# Redesigning an antibody against a HIT domain-containing protein

The target is a HIT domain-containing protein from Pseudomonadota: MTKTCPFCDIASDRILTETDLTLTINDGFPVSPGHLLVIPKRHFASALDATDAEMAELWRALRQAAQRMQTERGPNGFNIGVNVGAAAGQTLMHLHWHLIPRYQGDQPDPRGGIRRIFPALADYWSPHR

The starting antibody Fv (heavy chain H: and light chain L:, each numbered sequentially): VH: EVKLEESGGGLVQPGGSLKLSCAASGFTYKFPRMSWVRQTPDKRLELVAATGSSSKFTYYPDSVKGRFTISRDRAKNTLYLQMSSLKSEDTAMYYCTRGDDGKVPGLAYWGQGTLVTVSA VL: DIVMTQSQKFMSTSVGDRVTVTCKASQNIDDYLAWYQQKPGQSPKGLIYSATSRYSGVPDRFIGSGSGTDFTLTISNVQSGDLAEYFCQQSDEEPRTFGAGTKLELK

Backbone model:
Amino acid sequence: MTKTCPFCDIASDRILTETDLTLTINDGFPVSPGHLLVIPKRHFASALDATDAEMAELWRALRQAAQRMQTERGPNGFNIGVNVGAAAGQTLMHLHWHLIPRYQGDQPDPRGGIRRIFPALADYWSPHR
Amino acid sequence: EVKLEESGGGLVQPGGSLKLSCAASGFTYKFPRMSWVRQTPDKRLELVAATGSSSKFTYYPDSVKGRFTISRDRAKNTLYLQMSSLKSEDTAMYYCTRGDDGKVPGLAYWGQGTLVTVSA
Amino acid sequence: DIVMTQSQKFMSTSVGDRVTVTCKASQNIDDYLAWYQQKPGQSPKGLIYSATSRYSGVPDRFIGSGSGTDFTLTISNVQSGDLAEYFCQQSDEEPRTFGAGTKLELK
Repeated sequence: MTKTCPFCDIASDRILTETDLTLTINDGFPVSPGHLLVIPKRHFASALDATDAEMAELWRALRQAAQRMQTERGPNGFNIGVNVGAAAGQTLMHLHWHLIPRYQGDQPDPRGGIRRIFPALADYWSPHR
Repeated sequence: EVKLEESGGGLVQPGGSLKLSCAASGFTYKFPRMSWVRQTPDKRLELVAATGSSSKFTYYPDSVKGRFTISRDRAKNTLYLQMSSLKSEDTAMYYCTRGDDGKVPGLAYWGQGTLVTVSA
Repeated sequence: DIVMTQSQKFMSTSVGDRVTVTCKASQNIDDYLAWYQQKPGQSPKGLIYSATSRYSGVPDRFIGSGSGTDFTLTISNVQSGDLAEYFCQQSDEEPRTFGAGTKLELK
């Protein structure tokens, strides 16, 4: 239900930036310093249901947020992603894109990145069978 | 039916003040970016104030900065423009505008306008 | 500020014709370009957003094109109701500036 959705009426002091169709906020449970969420204003669950205008503004907001983060915190990289559907771990049914800054040494071996959602299969570069 | 209705325009002397109102009704999305756009007698359009879903994100062009203040009452679904230190070049039709339910950008809806005339 | 230039103030046309209104931005604005129609005695009305997308209820004879700096609004099969003034507006950065308008008139 939309009135129980944490993203449908975000307190103004949480909003870092706003476009016509999107909001940017800090993640409530950050996995790295500066972990942000970019969220469409309209309540819908799946990235597959976004309009072309919504997707363009979401990407522009993600890119601008990453550029500002470069200046503010100096991350060495980013993971950018979204969970679509319960099978992919989506728990809040209001679409939200993650921008996760990465810092040199924040993991012993950062290779695999998004592939680590399947930890047993993530490593394709090691010569072992 | 969706509707934007402006009011509060009128004749005012230079240096005077006016407060414009825009009542919004029939919309399901409550927190769009809203703005005031004026059209001067030569038909030119200028956005003179904008506010996002919160007052944290307001914008004014240099032509009116410091003289105009945009605000909204979210409970009444009403947008305001407080104008002060009015000049003859502020004479224009003032339109209230907003986006469309968060789905598409831009100035989807325009009111009918309210006329402000600044004349000695 | 981004200057939006509509080089023609007036254009003459006939019912049934195809007409093209141009708009040029002083810098790259990607597709953050909208078109508005203002009929005599009326307020402006949204026509095109994101350079090429029609607002709801806008007939498909209104075609927005372009990206970057050069944009066009093409009206095919012009009807008498299309005799209006057309304004472009950029929304890439504040202030979201308008072009000066192009008035479409009947020959």

All structures and binding outcomes here are computed predictions, not laboratory measurements.

## Mutant 1

Problem: H:Val104 grazes target Leu21, and framework residue L:Tyr49 grazes target Ala53. Does changing H:valine 104 to tyrosine and L:tyrosine 49 to isoleucine make the antibody stick better?

Solution: No, predicted binding worsens, so the starting design remains the current lead. H:Tyr104 adds bulk without gaining contact, while L:Ile49 and H:Pro105 both lose touch with Ala53, which may explain the decline.

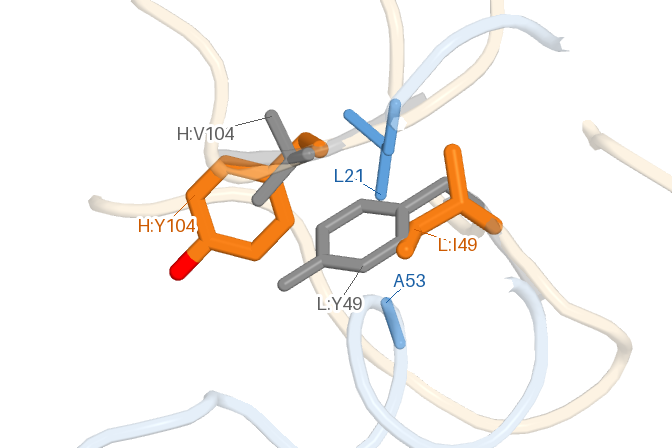
H:valine 104 to tyrosine and L:tyrosine 49 to isoleucine, with old side chains gray, new ones orange, and target Leu21 and Ala53 blue. Each close-up shows one of several predicted models, with close polar atoms joined by dashes; the text goes by what most predictions agree on, which may be fewer bonds.

## Mutant 2

Problem: In CDR-H2, H:Gly52 brushes target Glu18 and H:Ser53 hydrogen-bonds to it. Does changing H:glycine 52 to serine and H:serine 53 to glycine weaken or strengthen binding?

Solution: It strengthens predicted binding, and this becomes the current lead. H:Ser52 and H:Ser54 now hydrogen-bond to Glu18, while H:Gly53 keeps its backbone bond. Together, the replacements probably arrange the loop's donors better around the carboxylate.

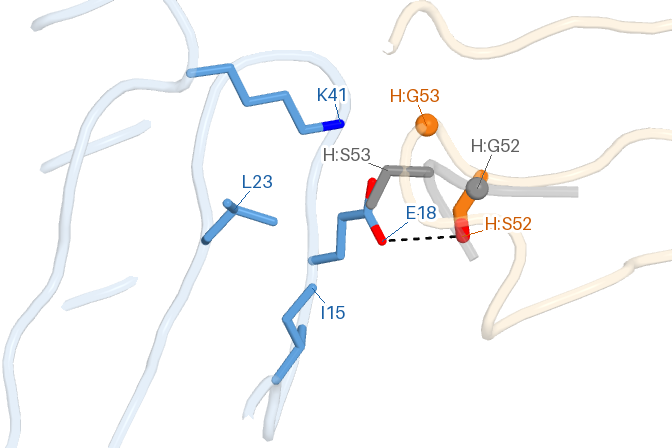
H:glycine 52 to serine and H:serine 53 to glycine, near target Ile15 and Glu18.

## Mutant 3

Problem: H:Arg33 skims target Asp20, while H:Lys103 rests against target Arg42 and Thr51, its backbone bonding to the latter. Is a mutant with H:arginine 33 to glutamate and H:lysine 103 to leucine worth synthesizing for tighter binding?

Solution: No, it is predicted to bind far worse. No reliable pose emerges, so contacts cannot explain why, though an acid near Asp20 could be repelled.

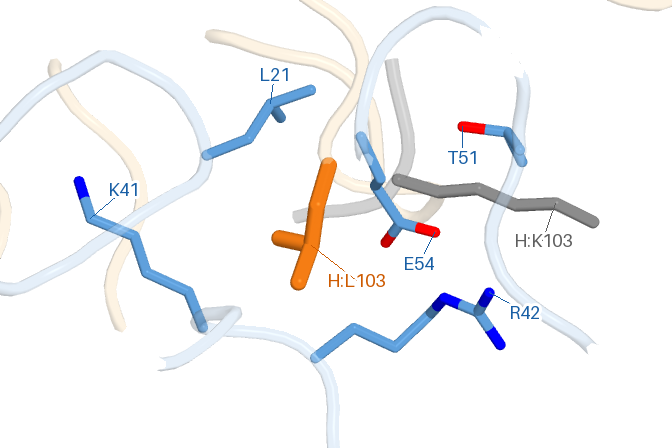
H:lysine 103 to leucine, overlaid on the earlier design's pose near target Arg42 and Thr51.

## Mutant 4

Problem: H:Phe31 lies against target Asp9, and H:Ser54 hydrogen-bonds to target Glu18. Will the target be held less tightly after changing H:phenylalanine 31 to isoleucine and H:serine 54 to tyrosine?

Solution: Yes, less tightly in the model. H:Ile31 merely brushes target Lys41. H:Tyr54 reaches target Ile15, Leu23 and the Cys8 backbone, but these gains apparently cannot repay the lost Glu18 bonds and Asp9 contact.

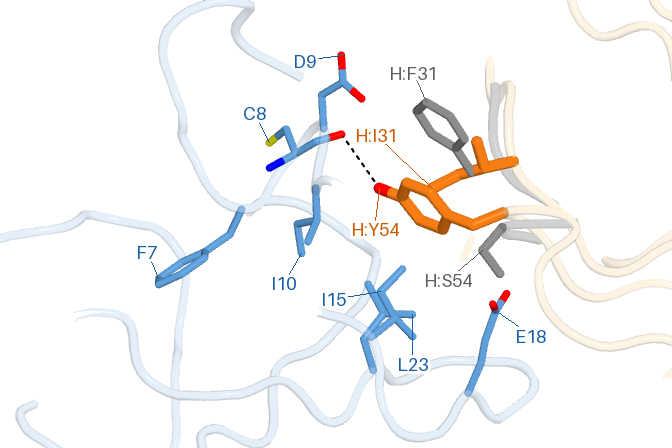
H:phenylalanine 31 to isoleucine and H:serine 54 to tyrosine, near target Cys8, Asp9 and Glu18.

## Mutant 5

Problem: H:Ser54 bonds to target Glu18, and L:Tyr49 skims target Ala53. Does changing H:serine 54 to arginine and L:tyrosine 49 to leucine improve complementarity?

Solution: No, computed binding is far worse, with no trustworthy pose. Arginine's charge should suit glutamate, but its bulk may not fit serine's place.

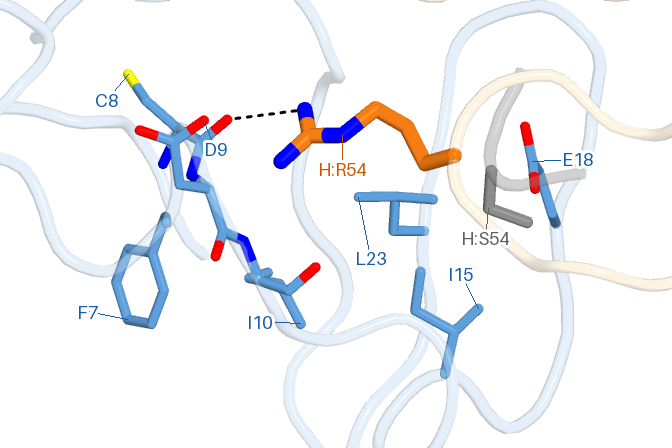
H:serine 54 to arginine, near target Asp9, Ile15 and Glu18.

## Mutant 6

Problem: H:Ser52 hydrogen-bonds to target Glu18, while L:Tyr49 hardly meets target Ala53. Does changing H:serine 52 to aspartate and L:tyrosine 49 to tryptophan give a better grip?

Solution: No, predicted binding falls sharply. L:Trp49 settles against Ala53, but H:Asp52 puts a negative charge beside Glu18. Trading a hydrogen bond for repulsion is the likely problem.

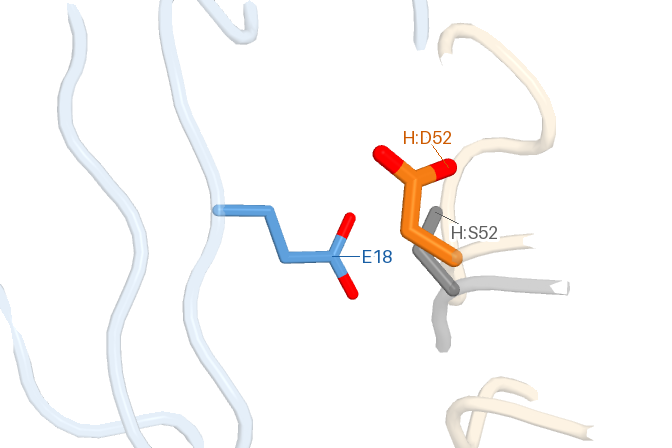
H:serine 52 to aspartate, beside target Glu18.

## Mutant 7

Problem: H:Ser52 and the H:Gly53 backbone both bond to target Glu18. Does changing H:serine 52 to proline and H:glycine 53 to tyrosine weaken or strengthen binding?

Solution: It weakens predicted binding. H:Tyr53 bonds to the target backbone at Cys8 and Ile10 and contacts Ile15, Leu23 and Lys41. However, binder positions 52 and 54 lose their side-chain bonds to Glu18, which seem to matter more.

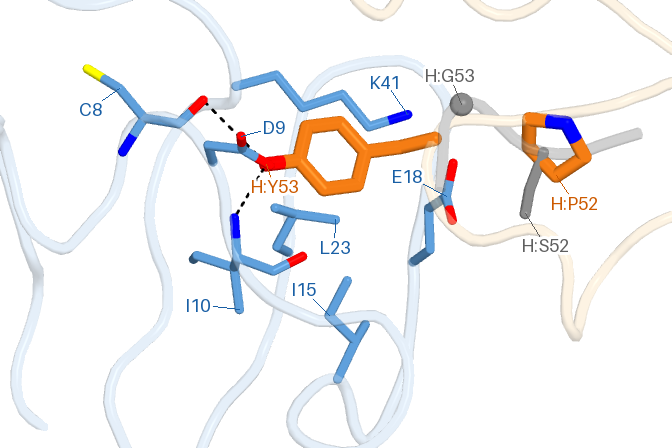
H:serine 52 to proline and H:glycine 53 to tyrosine, near target Cys8, Ile10 and Glu18.

## Mutant 8

Problem: H:Asp101 grazes target Arg42, and L:Tyr32 leans on target Arg60. For tighter binding, is it worth making H:aspartate 101 to phenylalanine with L:tyrosine 32 to isoleucine?

Solution: No, expected binding is far worse. Both positions keep similar contacts, but L:Asp92 loses its salt bridge to Arg60. That loss, or removing an acid near Arg42, could contribute.

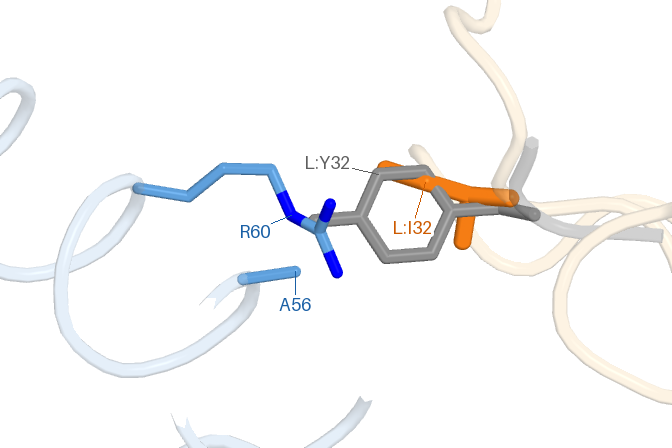
L:tyrosine 32 to isoleucine, near target Ala56 and Arg60.

## Mutant 9

Problem: L:Tyr32 contacts target Arg60, and L:Arg96 forms a salt bridge with target Asp20. Will binding loosen after changing L:tyrosine 32 to leucine and L:arginine 96 to asparagine?

Solution: Yes, it is predicted to loosen. L:Leu32 scarcely reaches Arg60, and L:Asn96 has no lasting contact. H:Arg33 picks up a bridge to Asp20, apparently without making up the difference.

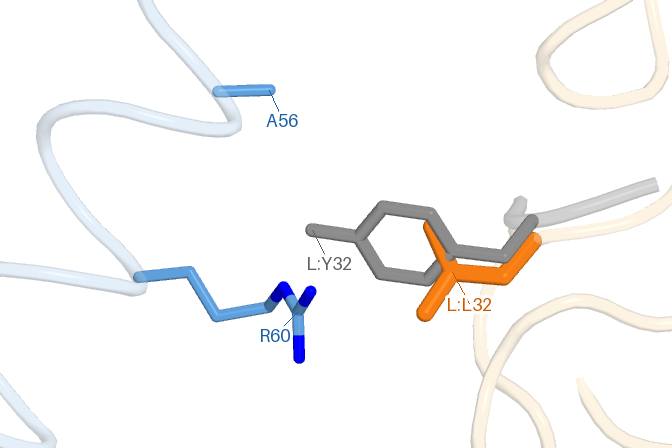
L:tyrosine 32 to leucine, near target Ala56 and Arg60.

## Mutant 10

Problem: H:Val104 brushes target Leu21, and L:Asp92 forms a salt bridge with target Arg60. Does changing H:valine 104 to threonine and L:aspartate 92 to tryptophan improve complementarity?

Solution: Yes, modelled binding improves, and both replacements join the current lead. H:Thr104 still only brushes Leu21. L:Trp92 lies against Arg60 and bonds to it through the backbone, while L:Tyr32 gains contact with target Glu57. A broad ring against arginine may be worth more here than the salt bridge.

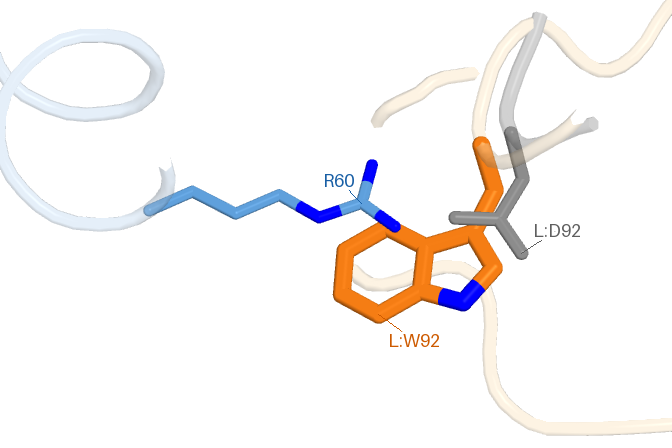
L:aspartate 92 to tryptophan, beside target Arg60.

## Mutant 11

Problem: H:Ser52 bonds to target Glu18, and L:Trp92 rests on target Arg60. Does reverting H:serine 52 to glycine and L:tryptophan 92 to aspartate make the antibody stick better?

Solution: No, predicted binding worsens. The Arg60 salt bridge returns, but the serine's hydrogen bond and the tryptophan's packing disappear. This suggests that at least one of them matters.

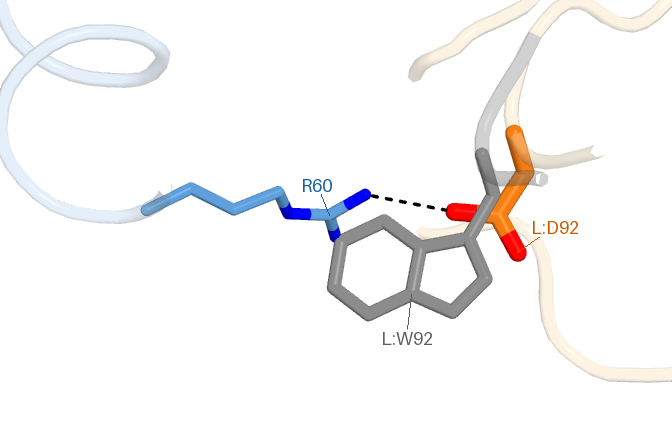
L:tryptophan 92 to aspartate, beside target Arg60.

## Mutant 12

Problem: H:Tyr29 skims target Lys41, and H:Ser54 bonds to target Glu18. Does changing H:tyrosine 29 to lysine and H:serine 54 to glycine weaken or strengthen binding?

Solution: It greatly weakens predicted binding, leaving no dependable pose to inspect. Losing a hydroxyl near Glu18 and adding positive charge near Lys41 are both plausible causes.

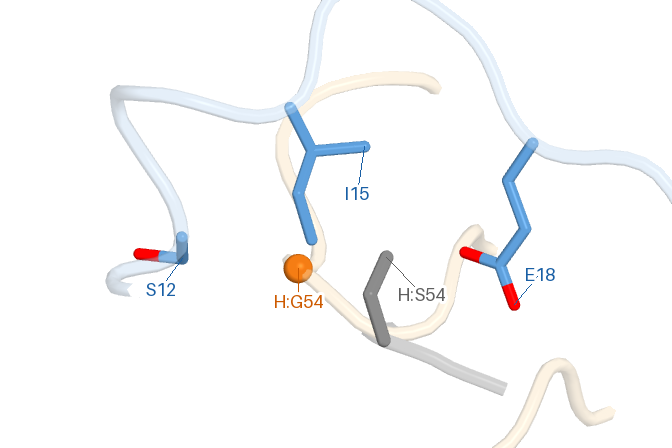
H:serine 54 to glycine, near target Ser12, Ile15 and Glu18.

## Mutant 13

Problem: H:Tyr29 grazes target Lys41, while H:Pro105 in CDR-H3 nestles against target Asp20, Leu21 and Ala53. Is H:tyrosine 29 to histidine with H:proline 105 to leucine worth synthesizing?

Solution: No, it is expected to bind worse. H:His29 makes no stable contact. H:Leu105 keeps proline's partners and adds target Glu57, but the H:Gly106 backbone loses its bond to Asp20. Proline's rigidity may hold that backbone in position.

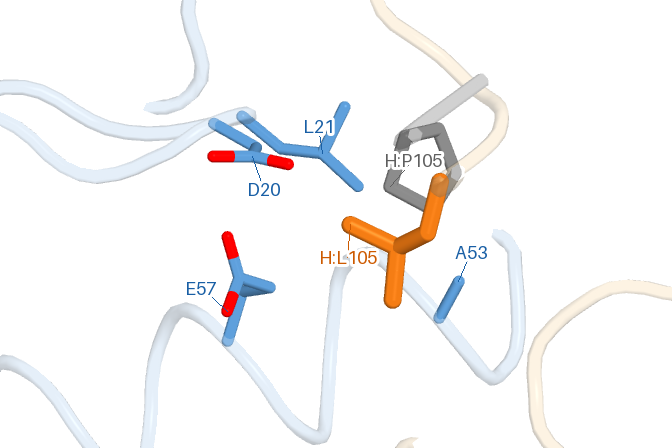
H:proline 105 to leucine, near target Asp20, Leu21, Ala53 and Glu57.

## Mutant 14

Problem: L:Tyr32 contacts target Glu57 and Arg60, and L:Arg96 pairs with target Asp20. Will the target be held less tightly after changing L:tyrosine 32 to arginine and L:arginine 96 to leucine?

Solution: Yes, computed binding declines. L:Arg32 gains a salt bridge to Glu57 but sits near the positive Arg60, and L:Leu96 abandons Asp20. Repulsion and the lost bridge probably outweigh the gain.

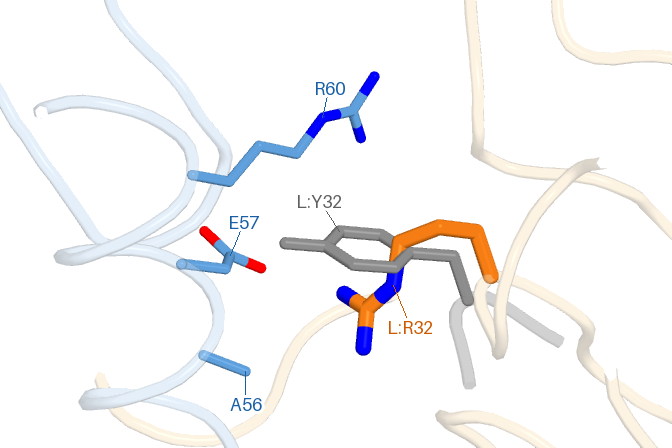
L:tyrosine 32 to arginine, near target Glu57 and Arg60.

## Mutant 15

Problem: H:Arg33 brushes target Asp20, and H:Phe57 lies across target Thr17 and Glu18. Does changing H:arginine 33 to lysine and H:phenylalanine 57 to asparagine improve the fit?

Solution: No, predicted binding is far worse. H:Asn57 only skims target Leu16. Although H:Lys33 engages Glu18, H:Ser52 and H:Ser54 lose their bonds to it, suggesting that this network depends on its neighbors.

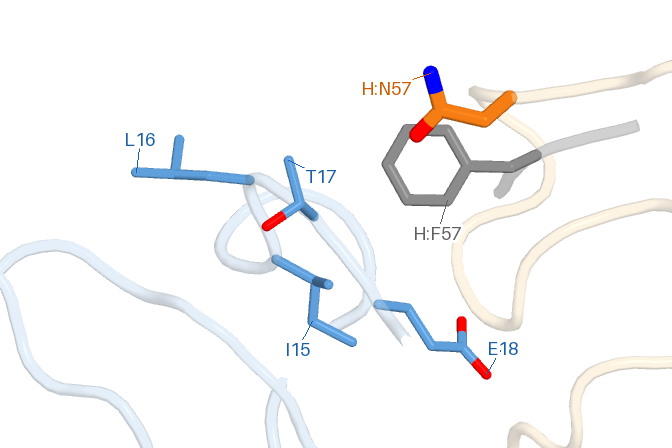
H:phenylalanine 57 to asparagine, near target Leu16, Thr17 and Glu18.

## Mutant 16

Problem: H:Phe31 rests on target Asp9, while H:Gly102 lightly contacts target Leu21, Lys41, Arg42 and Glu54. Does changing H:phenylalanine 31 to methionine and H:glycine 102 to asparagine make the antibody stick better?

Solution: Yes, predicted binding improves, and both replacements are kept. H:Met31 has no persistent contact, but H:Asn102 fits against Lys41 and Arg42. A neutral polar side chain may fill space beside these positive residues without repelling them, though neither replacement is tested alone.

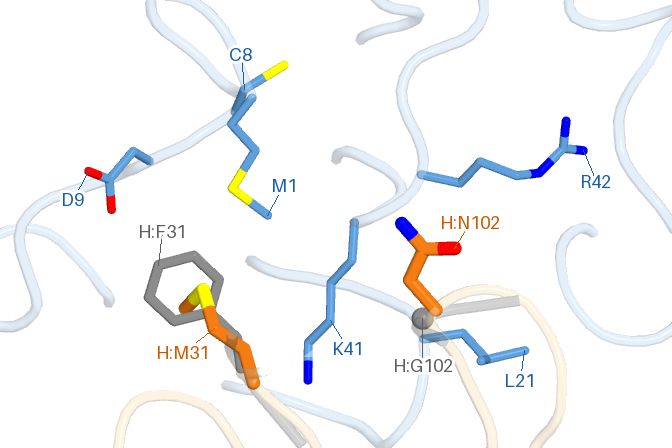
H:phenylalanine 31 to methionine and H:glycine 102 to asparagine, near target Asp9, Lys41 and Arg42.

## The final design

Mutant 16 is the best overall, with a confidently modelled interface and far better predicted binding than the start. It carries H:Met31, H:Ser52, H:Gly53, H:Asn102, H:Thr104 and L:Trp92.

Its sequence: VH: EVKLEESGGGLVQPGGSLKLSCAASGFTYKMPRMSWVRQTPDKRLELVAATSGSSKFTYYPDSVKGRFTISRDRAKNTLYLQMSSLKSEDTAMYYCTRGDDNKTPGLAYWGQGTLVTVSA VL: DIVMTQSQKFMSTSVGDRVTVTCKASQNIDDYLAWYQQKPGQSPKGLIYSATSRYSGVPDRFIGSGSGTDFTLTISNVQSGDLAEYFCQQSWEEPRTFGAGTKLELK

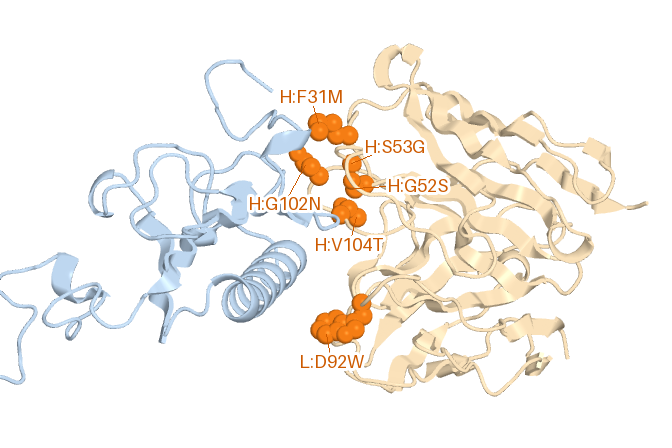
The final complex, with the target pale blue, the binder pale orange, and side chains that differ from the start as orange spheres.

## What this target wants

Because replacements come in pairs, preferences at single positions are inferences.

Around target Glu18, the predictions favor small residues that donate hydrogen bonds: H:Ser52, H:Ser54 and the H:Gly53 backbone. Alongside them, aromatic H:Phe57 covers the target strand, and H:Lys56 bonds to the target backbone at Ser12 and Ile15.

At target Asp20, they favor a positive partner, L:Arg96, and a backbone bond from H:Gly106 beside rigid H:Pro105. Target Arg60 appears to prefer the aromatic rings of L:Tyr32 and L:Trp92. Target Lys41 and Arg42 accommodate polar H:Asn102, with H:Lys103 also lying against Arg42.

The predictions argue against bulk or charge at heavy-chain positions 52 to 54, placing like charges together, and removing the rings of H:Phe57 or L:Tyr32. Above all, they disfavor gaining new contacts at the cost of the existing bonds to target Glu18 and Asp20.